# Fitting an antibody to a Big-1 domain sheet

How do you grip a β-sheet surface where oily side chains lie among charged and polar ones? A binder must cover the oily groups without stranding the others away from water. Our target is a Big-1 domain-containing protein from Enterobacteriaceae, and our binder is an antibody Fv.

Target: MQSIGYTPIQERANVGTQEINCIDFCVKEGDTPVGGLTLSFLCNGHARLSHTTQVTDKQGIARVYLASETKEDVSIKAFYYDRGELNFQYAIVNFI

Starting design: VH: QVQLQQSGAELVKPGASVKLSCKASGYTFTLDIVNWVRQRPEQGLEWIGWIFSPTGGTQYNEKFKGKATLTTDTSSSTAYMQLSRLTSEDSAVYFCAREDVSTDDYYWGQGTLVTVSA VL: DIVMTQSPATLSVTPGDRVSLSCRASQSVGSLLHWYQQKSHESPRLLIKYASRSASGIPSRFSGSGSGSDFTLSINSVEPEDVGVYYCQNIYTSRLTFGAGTKLELK

The predicted pose of the binder on its target:
Amino acid sequence: MQSIGYTPIQERANVGTQEINCIDFCVKEGDTPVGGLTLSFLCNGHARLSHTTQVTDKQGIARVYLASETKEDVSIKAFYYDRGELNFQYAIVNFI
Amino acid sequence: QVQLQQSGAELVKPGASVKLSCKASGYTFTLDIVNWVRQRPEQGLEWIGWIFSPTGGTQYNEKFKGKATLTTDTSSSTAYMQLSRLTSEDSAVYFCAREDVSTDDYYWGQGTLVTVSA
Amino acid sequence: DIVMTQSPATLSVTPGDRVSLSCRASQSVGSLLHWYQQKSHESPRLLIKYASRSASGIPSRFSGSGSGSDFTLSINSVEPEDVGVYYCQNIYTSRLTFGAGTKLELK
Repeated sequence: MQSIGYTPIQERANVGTQEINCIDFCVKEGDTPVGGLTLSFLCNGHARLSHTTQVTDKQGIARVYLASETKEDVSIKAFYYDRGELNFQYAIVNFI
Repeated sequence: QVQLQQSGAELVKPGASVKLSCKASGYTFTLDIVNWVRQRPEQGLEWIGWIFSPTGGTQYNEKFKGKATLTTDTSSSTAYMQLSRLTSEDSAVYFCAREDVSTDDYYWGQGTLVTVSA
Repeated sequence: DIVMTQSPATLSVTPGDRVSLSCRASQSVGSLLHWYQQKSHESPRLLIKYASRSASGIPSRFSGSGSGSDFTLSINSVEPEDVGVYYCQNIYTSRLTFGAGTKLELK
């Protein structure tokens, strides 16, 4: 069974700044990275994503950048297929 | 104003099938995850499955594979669940719950009572 | 699937009590857990999203805490209208399992 985690660079971000927040989605099968997997991203609120899709690298990492002009909790949903079955993972970033 | 309206109560015989509906009004869902949940009399909530409306992609609780089939009609903002080969164990209230992916708002329908009786 | 274990099964309270409801996941779910309230003969209502974030319109007496595998829903001063069943739900995987619920009742 594939598992996915995420690692935000910052859990909190300031609105309207140069400060860039990013999320690394890491996909593994057991302990083995899953490279070449396409993730599709949707977010709530007024946040902007750098990519609507991203492919995991050889370390199983897909990175997406986000920014918002609004103080809000932004949820990001990463969708992917595991052997034909649709799956998703939530991630949360608080813009302050 | 968003409202979820589920179809009316069903009284059916064992072995029959029923198709329940969950219609959104107040705006059109185009990016939503529609969950279906069963609650048998005096029991807790059982997750049946969900459907992601843009793709029709589904996930089912293993217990309900072969029992439930989820579909959507995005033009009418309506989600459907067909329940097959009904038995008295399927008598329950069935809820839909819709998550608007763009707002994280979460809406529950009023539930549909299904009674399976000989 | 991730098993969600709620305790206690039933909690008898007096209005004004501070209460805590427990939810334990069979594996770490980070903060990816929702709490619901269901009053008698009603649909469930989302109370707390992502372990600690209040849903829209939820009274401030409700709060959530915890991360990983242990989570708590707190009511800092129970009101008679809070009678009902409270469920936690795993949202870490796309297989969205519920706990069995904790029934909150007046003594």

None of these binders has been made or tested; structures and binding effects alike are predicted. Numbering runs sequentially along each chain. Binder residues are marked VH or VL, and unmarked residues are the target's. Each candidate is built on the working design, the best so far, and replaces it only by ranking higher.

## Around Leu42 and Phe79

Is the predicted effect of VH Phe52Leu and Thr103Leu, with VL Arg53Tyr and Ser94Val, enhancing, neutral or detrimental? Strongly detrimental, with no reliable binding mode. VH Phe52 covers Leu42, Phe79 and Leu86, while VH Thr103 only grazes Asn44. The VL mutations remove groups that pair with Asp73 and hydrogen-bond to Asn87, a plausible cost, though we cannot apportion blame.

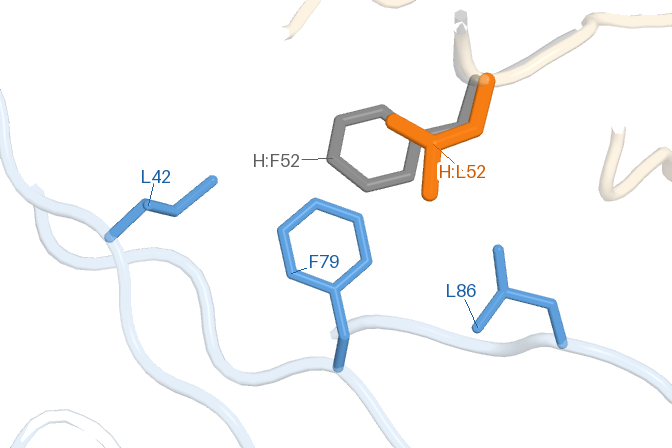
VH Phe52Leu overlaid on the earlier pose near Leu42, Phe79 and Leu86, with the old side chain gray, the new one orange and the target blue. These views use one predicted model apiece and draw its polar contacts as dashes; the text counts only contacts that most of the models share.

Would VH Val101Ile with Ser102Lys make predicted binding worse or better? Better, and this becomes the working design. VH Ile101 keeps Leu42 and Lys77, perhaps filling the space more fully, and VH Lys102 retains a backbone hydrogen bond to Gly45. VL Leu96 gains contact with Phe88, although VH Asp104 loses its salt bridge to Lys77.

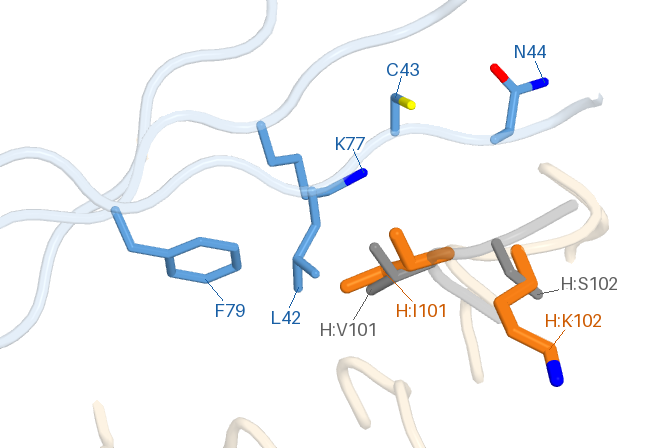
VH Val101Ile and Ser102Lys beside Leu42, Asn44 and Lys77.

How does a candidate with VH Ile33Lys and Phe52Trp, plus VL Ile91Val and Leu96Phe, compare in modelled affinity? It falls far short, and its placement is uncertain. VH Ile33 lies against Lys77 and Phe88, so lysine might bring like charges together. The other mutations resize side chains touching Phe79, Tyr90 and Phe88.

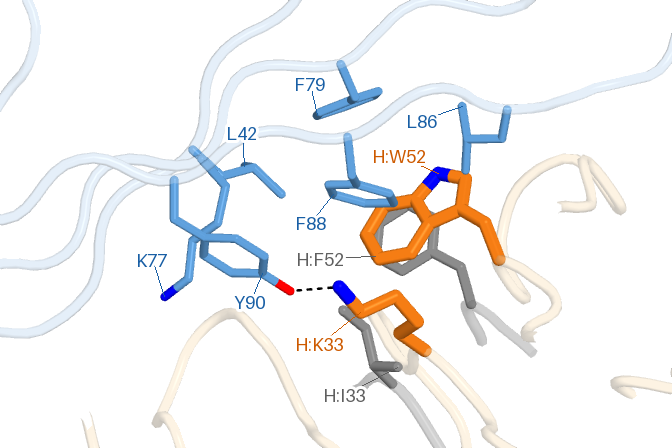
VH Phe52Trp and Ile33Lys near Lys77, Phe79 and Phe88.

## The strand from Glu85 to Tyr90

Should we expect VH Asp104Thr with VL Ser94Phe to gain binding? No, a large loss is predicted, with no dependable pose. VH Asp104 touches Asn44, while VL Ser94 sits against Asn87 and Phe88, hydrogen-bonding to the former. A phenyl ring cannot supply that bond and may not fit.

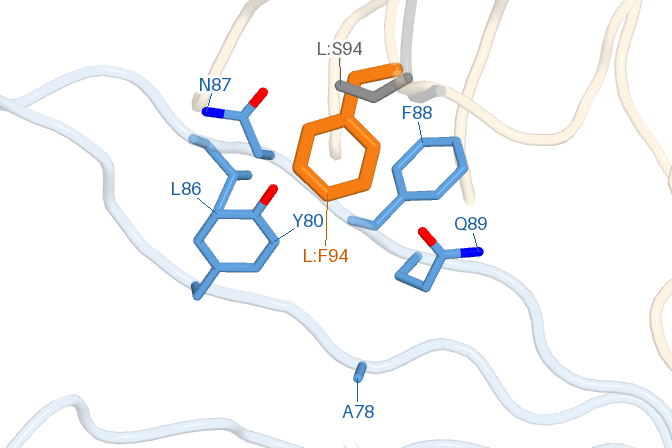
VL Ser94Phe overlaid on the earlier pose beside Asn87 and Phe88.

Do VH Trp50Tyr and Lys102Val, with VL Leu32Tyr and Leu96Asn, weaken or strengthen the computed association? They weaken it greatly, leaving the complex unsettled. VH Trp50 and VL Leu96 both cover Phe88, and smaller or more polar replacements could expose it. VL Leu32's fit against Tyr6 and Tyr90 is also at stake, as is the backbone bond from VH Lys102.

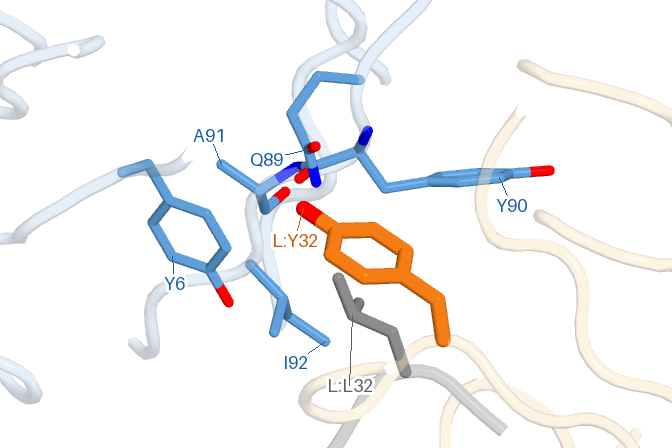
VL Leu32Tyr overlaid on the earlier pose near Tyr6 and Tyr90.

Is predicted binding tighter or looser after VL Leu32Asp and Arg95Lys? Much looser, without a convincing arrangement. Aspartate puts a charge where leucine meets the rings of Tyr6 and Tyr90, probably a poor exchange. Lysine preserves the charge that pairs with Glu85, but alters its reach.

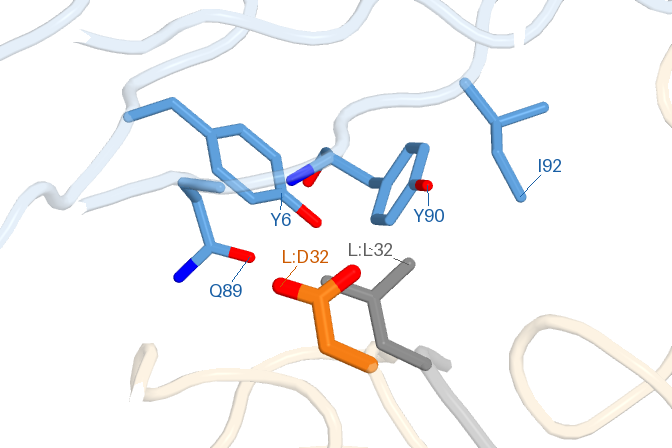
VL Leu32Asp beside Tyr6, Tyr90 and Ile92.

How would you classify the predicted effect of VH Ile101Lys with VL Arg95Pro? Severely detrimental; no clear binding mode emerges. Lysine replaces a hydrocarbon contact with Leu42 and brings positive charge toward Lys77. Proline gives up the Glu85 salt bridge and constrains its loop. Either could be enough.

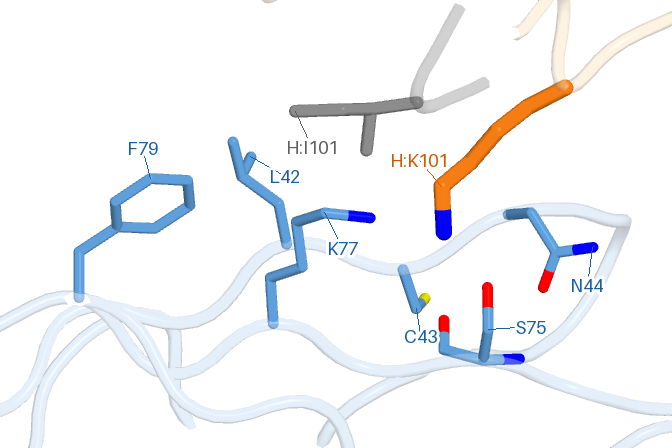
VH Ile101Lys overlaid on the earlier pose near Leu42 and Lys77.

## Leu86 and the rim

Suppose we combine VH Ile33Phe, Phe52Leu and Asp104Leu with VL Tyr50Asn: better or worse? Far worse in the prediction, which cannot place the binder reliably. The VH mutations reshape the cover over Phe79 and Phe88 and put a greasy group by polar Asn44. VL loses a ring that rests against Ile92. Their effects cannot be separated.

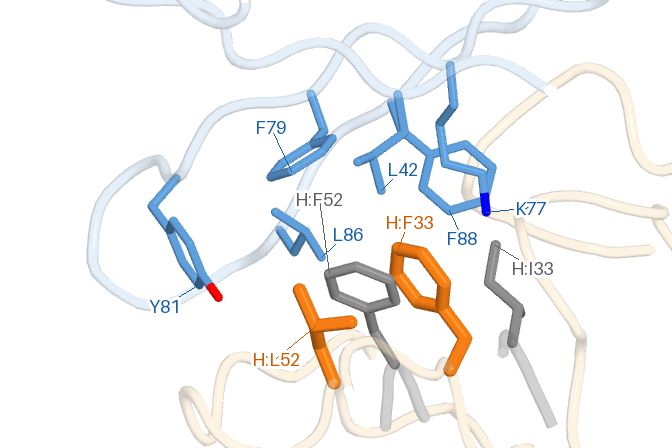
VH Ile33Phe and Phe52Leu near Phe79, Leu86 and Phe88.

Where do VH Gly57Ile and Lys102Thr leave expected affinity? Well below the working design's, with the pose in doubt. VH Gly57 merely brushes Leu86, and VH Lys102 binds Gly45 through its backbone, so the contacts explain little. Branched side chains may disturb the shapes of these loops.

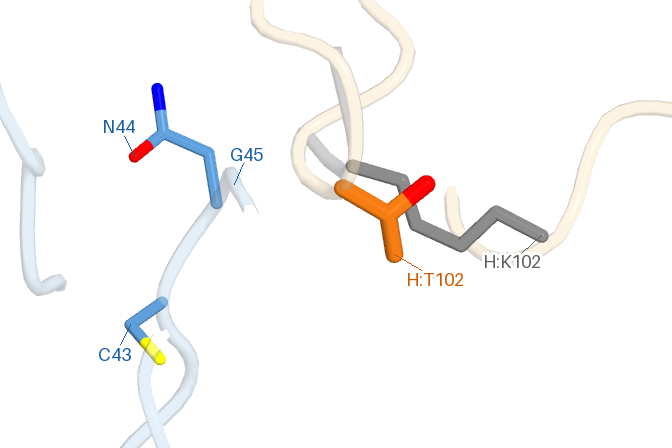
VH Lys102Thr beside Cys43, Asn44 and Gly45.

Do VH Gly57Pro and Asp104Glu, with VL Tyr50His and Ser94Asn, count as a predicted gain? No, they lose heavily and yield no trustworthy complex. Three mutations keep some of their chemistry but change size beside Asn44, Ile92 and Asn87. Proline restricts the backbone near Leu86, so geometry may be the trouble.

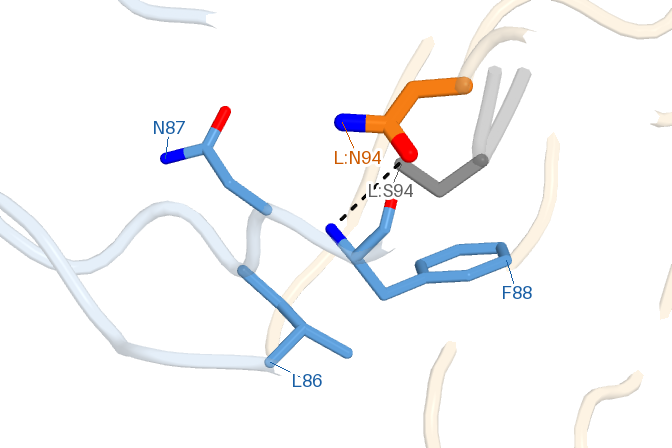
VL Ser94Asn near Leu86, Asn87 and Phe88.

Does VH Thr55Met with VL Arg53Phe strengthen or weaken the modelled association? It weakens it. VL Phe53 still touches Asp73 but lacks arginine's salt bridge there and its hydrogen bond to the target's Asn94. VH Met55 finds no lasting partner where threonine grazed Leu86. The VH Gln59 bond to Leu86's backbone and the VL Leu96 contact with Phe88 also disappear.

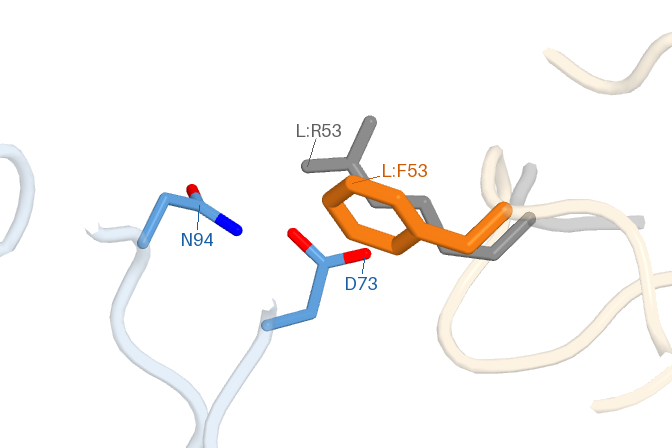
VL Arg53Phe beside the target's Asp73 and Asn94.

Should we expect tighter or looser binding from VH Leu31Phe and Thr55Val with VL Ser31Asn and Tyr92Asn? Tighter, and all four are carried forward. VL Asn92 keeps tyrosine's backbone bond to Gln89 and adds another, as suits a pair of amides. VH Phe31 stays against Leu42, and VL Tyr50 gains a hydrogen bond to Ser75. VH Val55 and VL Asn31 only skim the target. No single mutation can claim the credit.

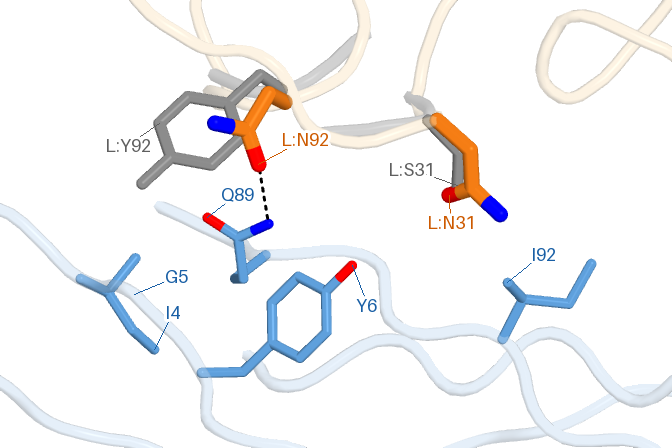
VL Tyr92Asn and Ser31Asn near Tyr6, Gln89 and Ile92.

## The face spanning Lys77, Phe88 and Tyr90

Are VH Gly57Ile and Ile101Leu, with VL Tyr50Met and Ile91Met, predicted to be enhancing, neutral or detrimental? Highly detrimental, with no settled pose. VL Tyr50 offers a hydroxyl to Ser75 and a ring to Tyr90 and Ile92; methionine has neither. Side chains meeting Leu42 and Tyr90 also change shape, and VH Gly57 is again replaced.

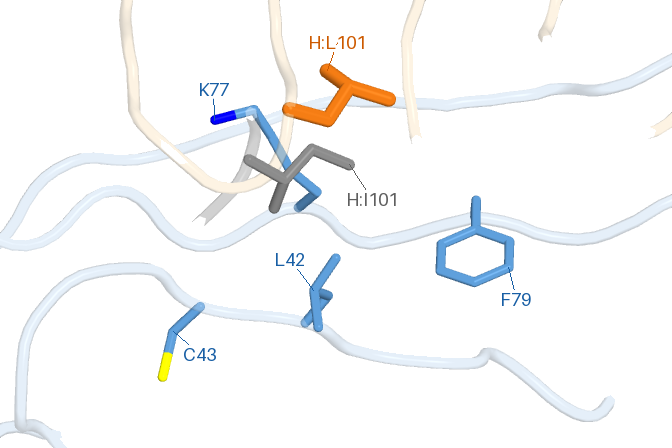
VH Ile101Leu near Leu42, Lys77 and Phe79.

Would VH Ile101Val with VL Leu32Val bind better or worse in the model? Worse. VH Val101 keeps Leu42 but loses Lys77, and VL Val32 keeps Tyr90 but loses Tyr6. Nearby hydrogen bonds reshuffle, and VH Glu99 loses its bond to Tyr90. Extra reach seems useful, although valine did touch Lys77 in the starting design.

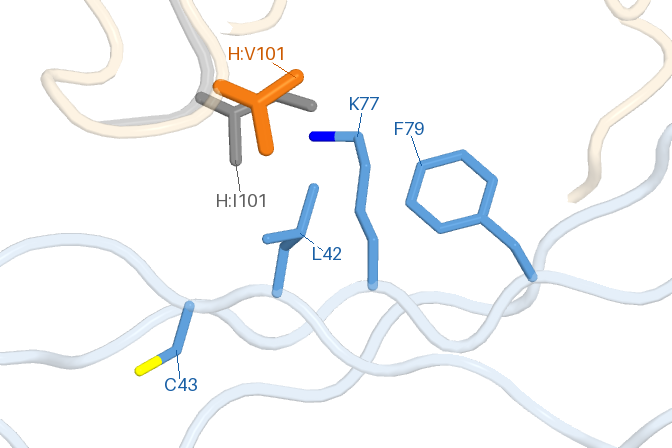
VH Ile101Val beside Leu42 and Lys77.

How does VH Ile33Met with Phe52Leu compare in computed affinity? It outperforms the working design and takes its place. VH Met33 keeps Phe79 and Phe88 while releasing Lys77; VH Leu52 keeps Phe79 and Leu86 while releasing Leu42. VL Leu32 reaches Ile92, VL Arg95 regains an intermittent salt bridge to Glu85, and VL Ser94 trades its packing against Phe88 for a bond to that residue's backbone. VL Asn92 loses its backbone bond to Gln89.

Flexible side chains may let the surfaces settle better. VH Phe52Leu also appeared in two poor candidates, so its value cannot be read apart from the mutations around it.

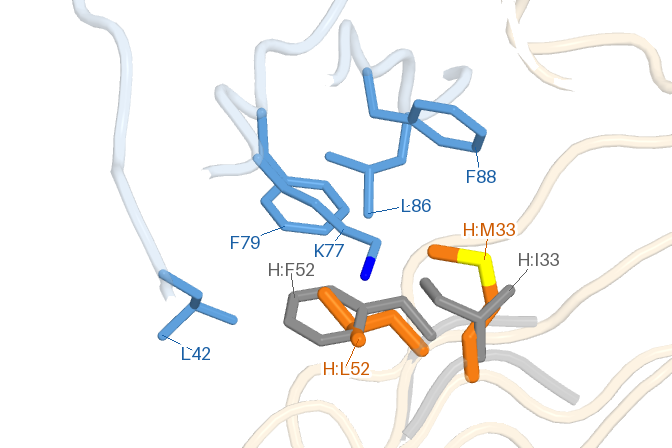
VH Ile33Met and Phe52Leu near Phe79, Leu86 and Phe88.

Is a gain of binding predicted for VH Phe31Asn and Met33Asp with VL Asn31Ser and Ser94Ala? No, a steep loss, and the binder's position becomes unclear. Polar groups replace the cover on Leu42, Phe79 and Phe88, which is probably costly. Alanine also removes the hydroxyl beside Asn87, while VL Asn31 has only a glancing contact with Ile92 to lose.

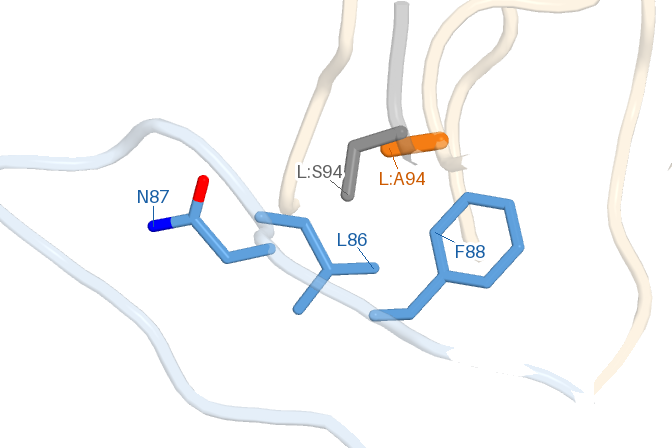
VL Ser94Ala beside Asn87 and Phe88.

Do VH Phe31Gly and Thr58Ala, with VL Leu32Ile and Ile91Phe, weaken or strengthen the expected association? They weaken it. Glycine abandons Leu42, VL Phe91 only grazes Tyr90 where isoleucine sat firmly, and VL Tyr50 loses that ring too. VH Ala58 preserves the backbone bond to Leu86 and VL Ile32 keeps Tyr90 and Ile92, so lost packing is the likelier cause, despite new contacts with Asn44.

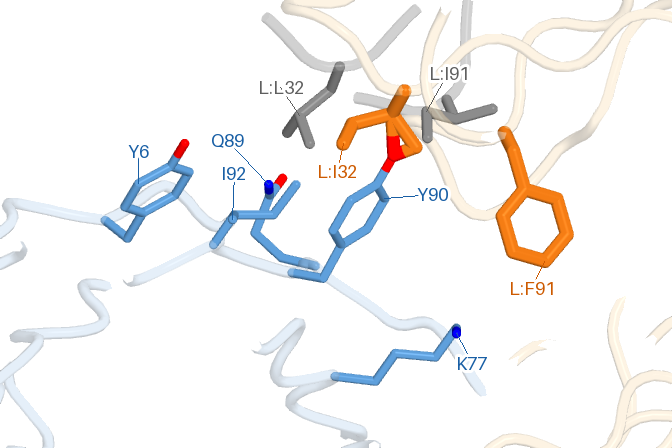
VL Leu32Ile and Ile91Phe near Lys77, Tyr90 and Ile92.

## What the site asks of a binder

The best design carries VH Leu31Phe, Ile33Met, Phe52Leu, Thr55Val, Val101Ile and Ser102Lys, with VL Ser31Asn and Tyr92Asn. Its interface is confidently modelled, and it is predicted to bind far better than the start.

Final design: VH: QVQLQQSGAELVKPGASVKLSCKASGYTFTFDMVNWVRQRPEQGLEWIGWILSPVGGTQYNEKFKGKATLTTDTSSSTAYMQLSRLTSEDSAVYFCAREDIKTDDYYWGQGTLVTVSA VL: DIVMTQSPATLSVTPGDRVSLSCRASQSVGNLLHWYQQKSHESPRLLIKYASRSASGIPSRFSGSGSGSDFTLSINSVEPEDVGVYYCQNINTSRLTFGAGTKLELK

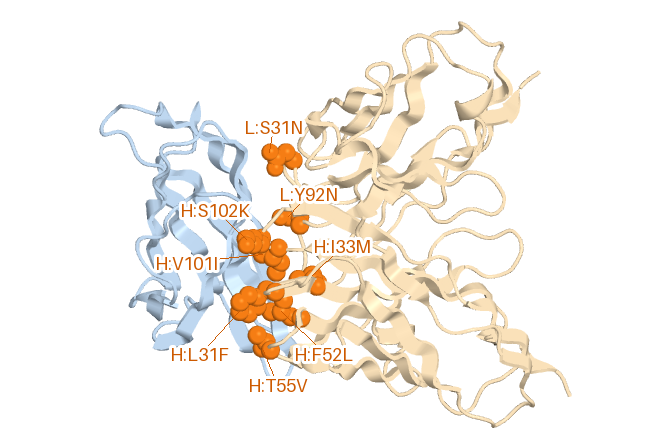
The final complex, with the target pale blue, the binder pale orange and the mutated side chains as orange spheres.

The predictions favor a fitted hydrophobic cover. VH Phe31 and Ile101 meet Leu42, while VH Met33, Trp50 and Leu52, with VL Leu96, share Phe79, Leu86 and Phe88. VL Leu32, Tyr50 and Ile91 gather around Tyr90, the first two also reaching Ile92.

They also favor matched polar partners: VH Glu99 for Lys77, VL Arg53 for Asp73, and VL Arg95 and framework VH Lys65 for Glu85. Hydrogen bonds come from VH Gln59 and VL Ser94 at Asn87, VL Asn92 at Gln89 and VL Tyr50 at Ser75. The backbones of VH Thr58 and Lys102 engage Leu86 and Gly45.

Because mutations always came in groups, the cautions are inferences. The predictions discourage charges at VH 33, VH 101 and VL 32, stripping the cover from Leu42 or Tyr90, and replacing VH Gly57, VH Asp104, VL Tyr50, VL Arg53 or VL Ser94.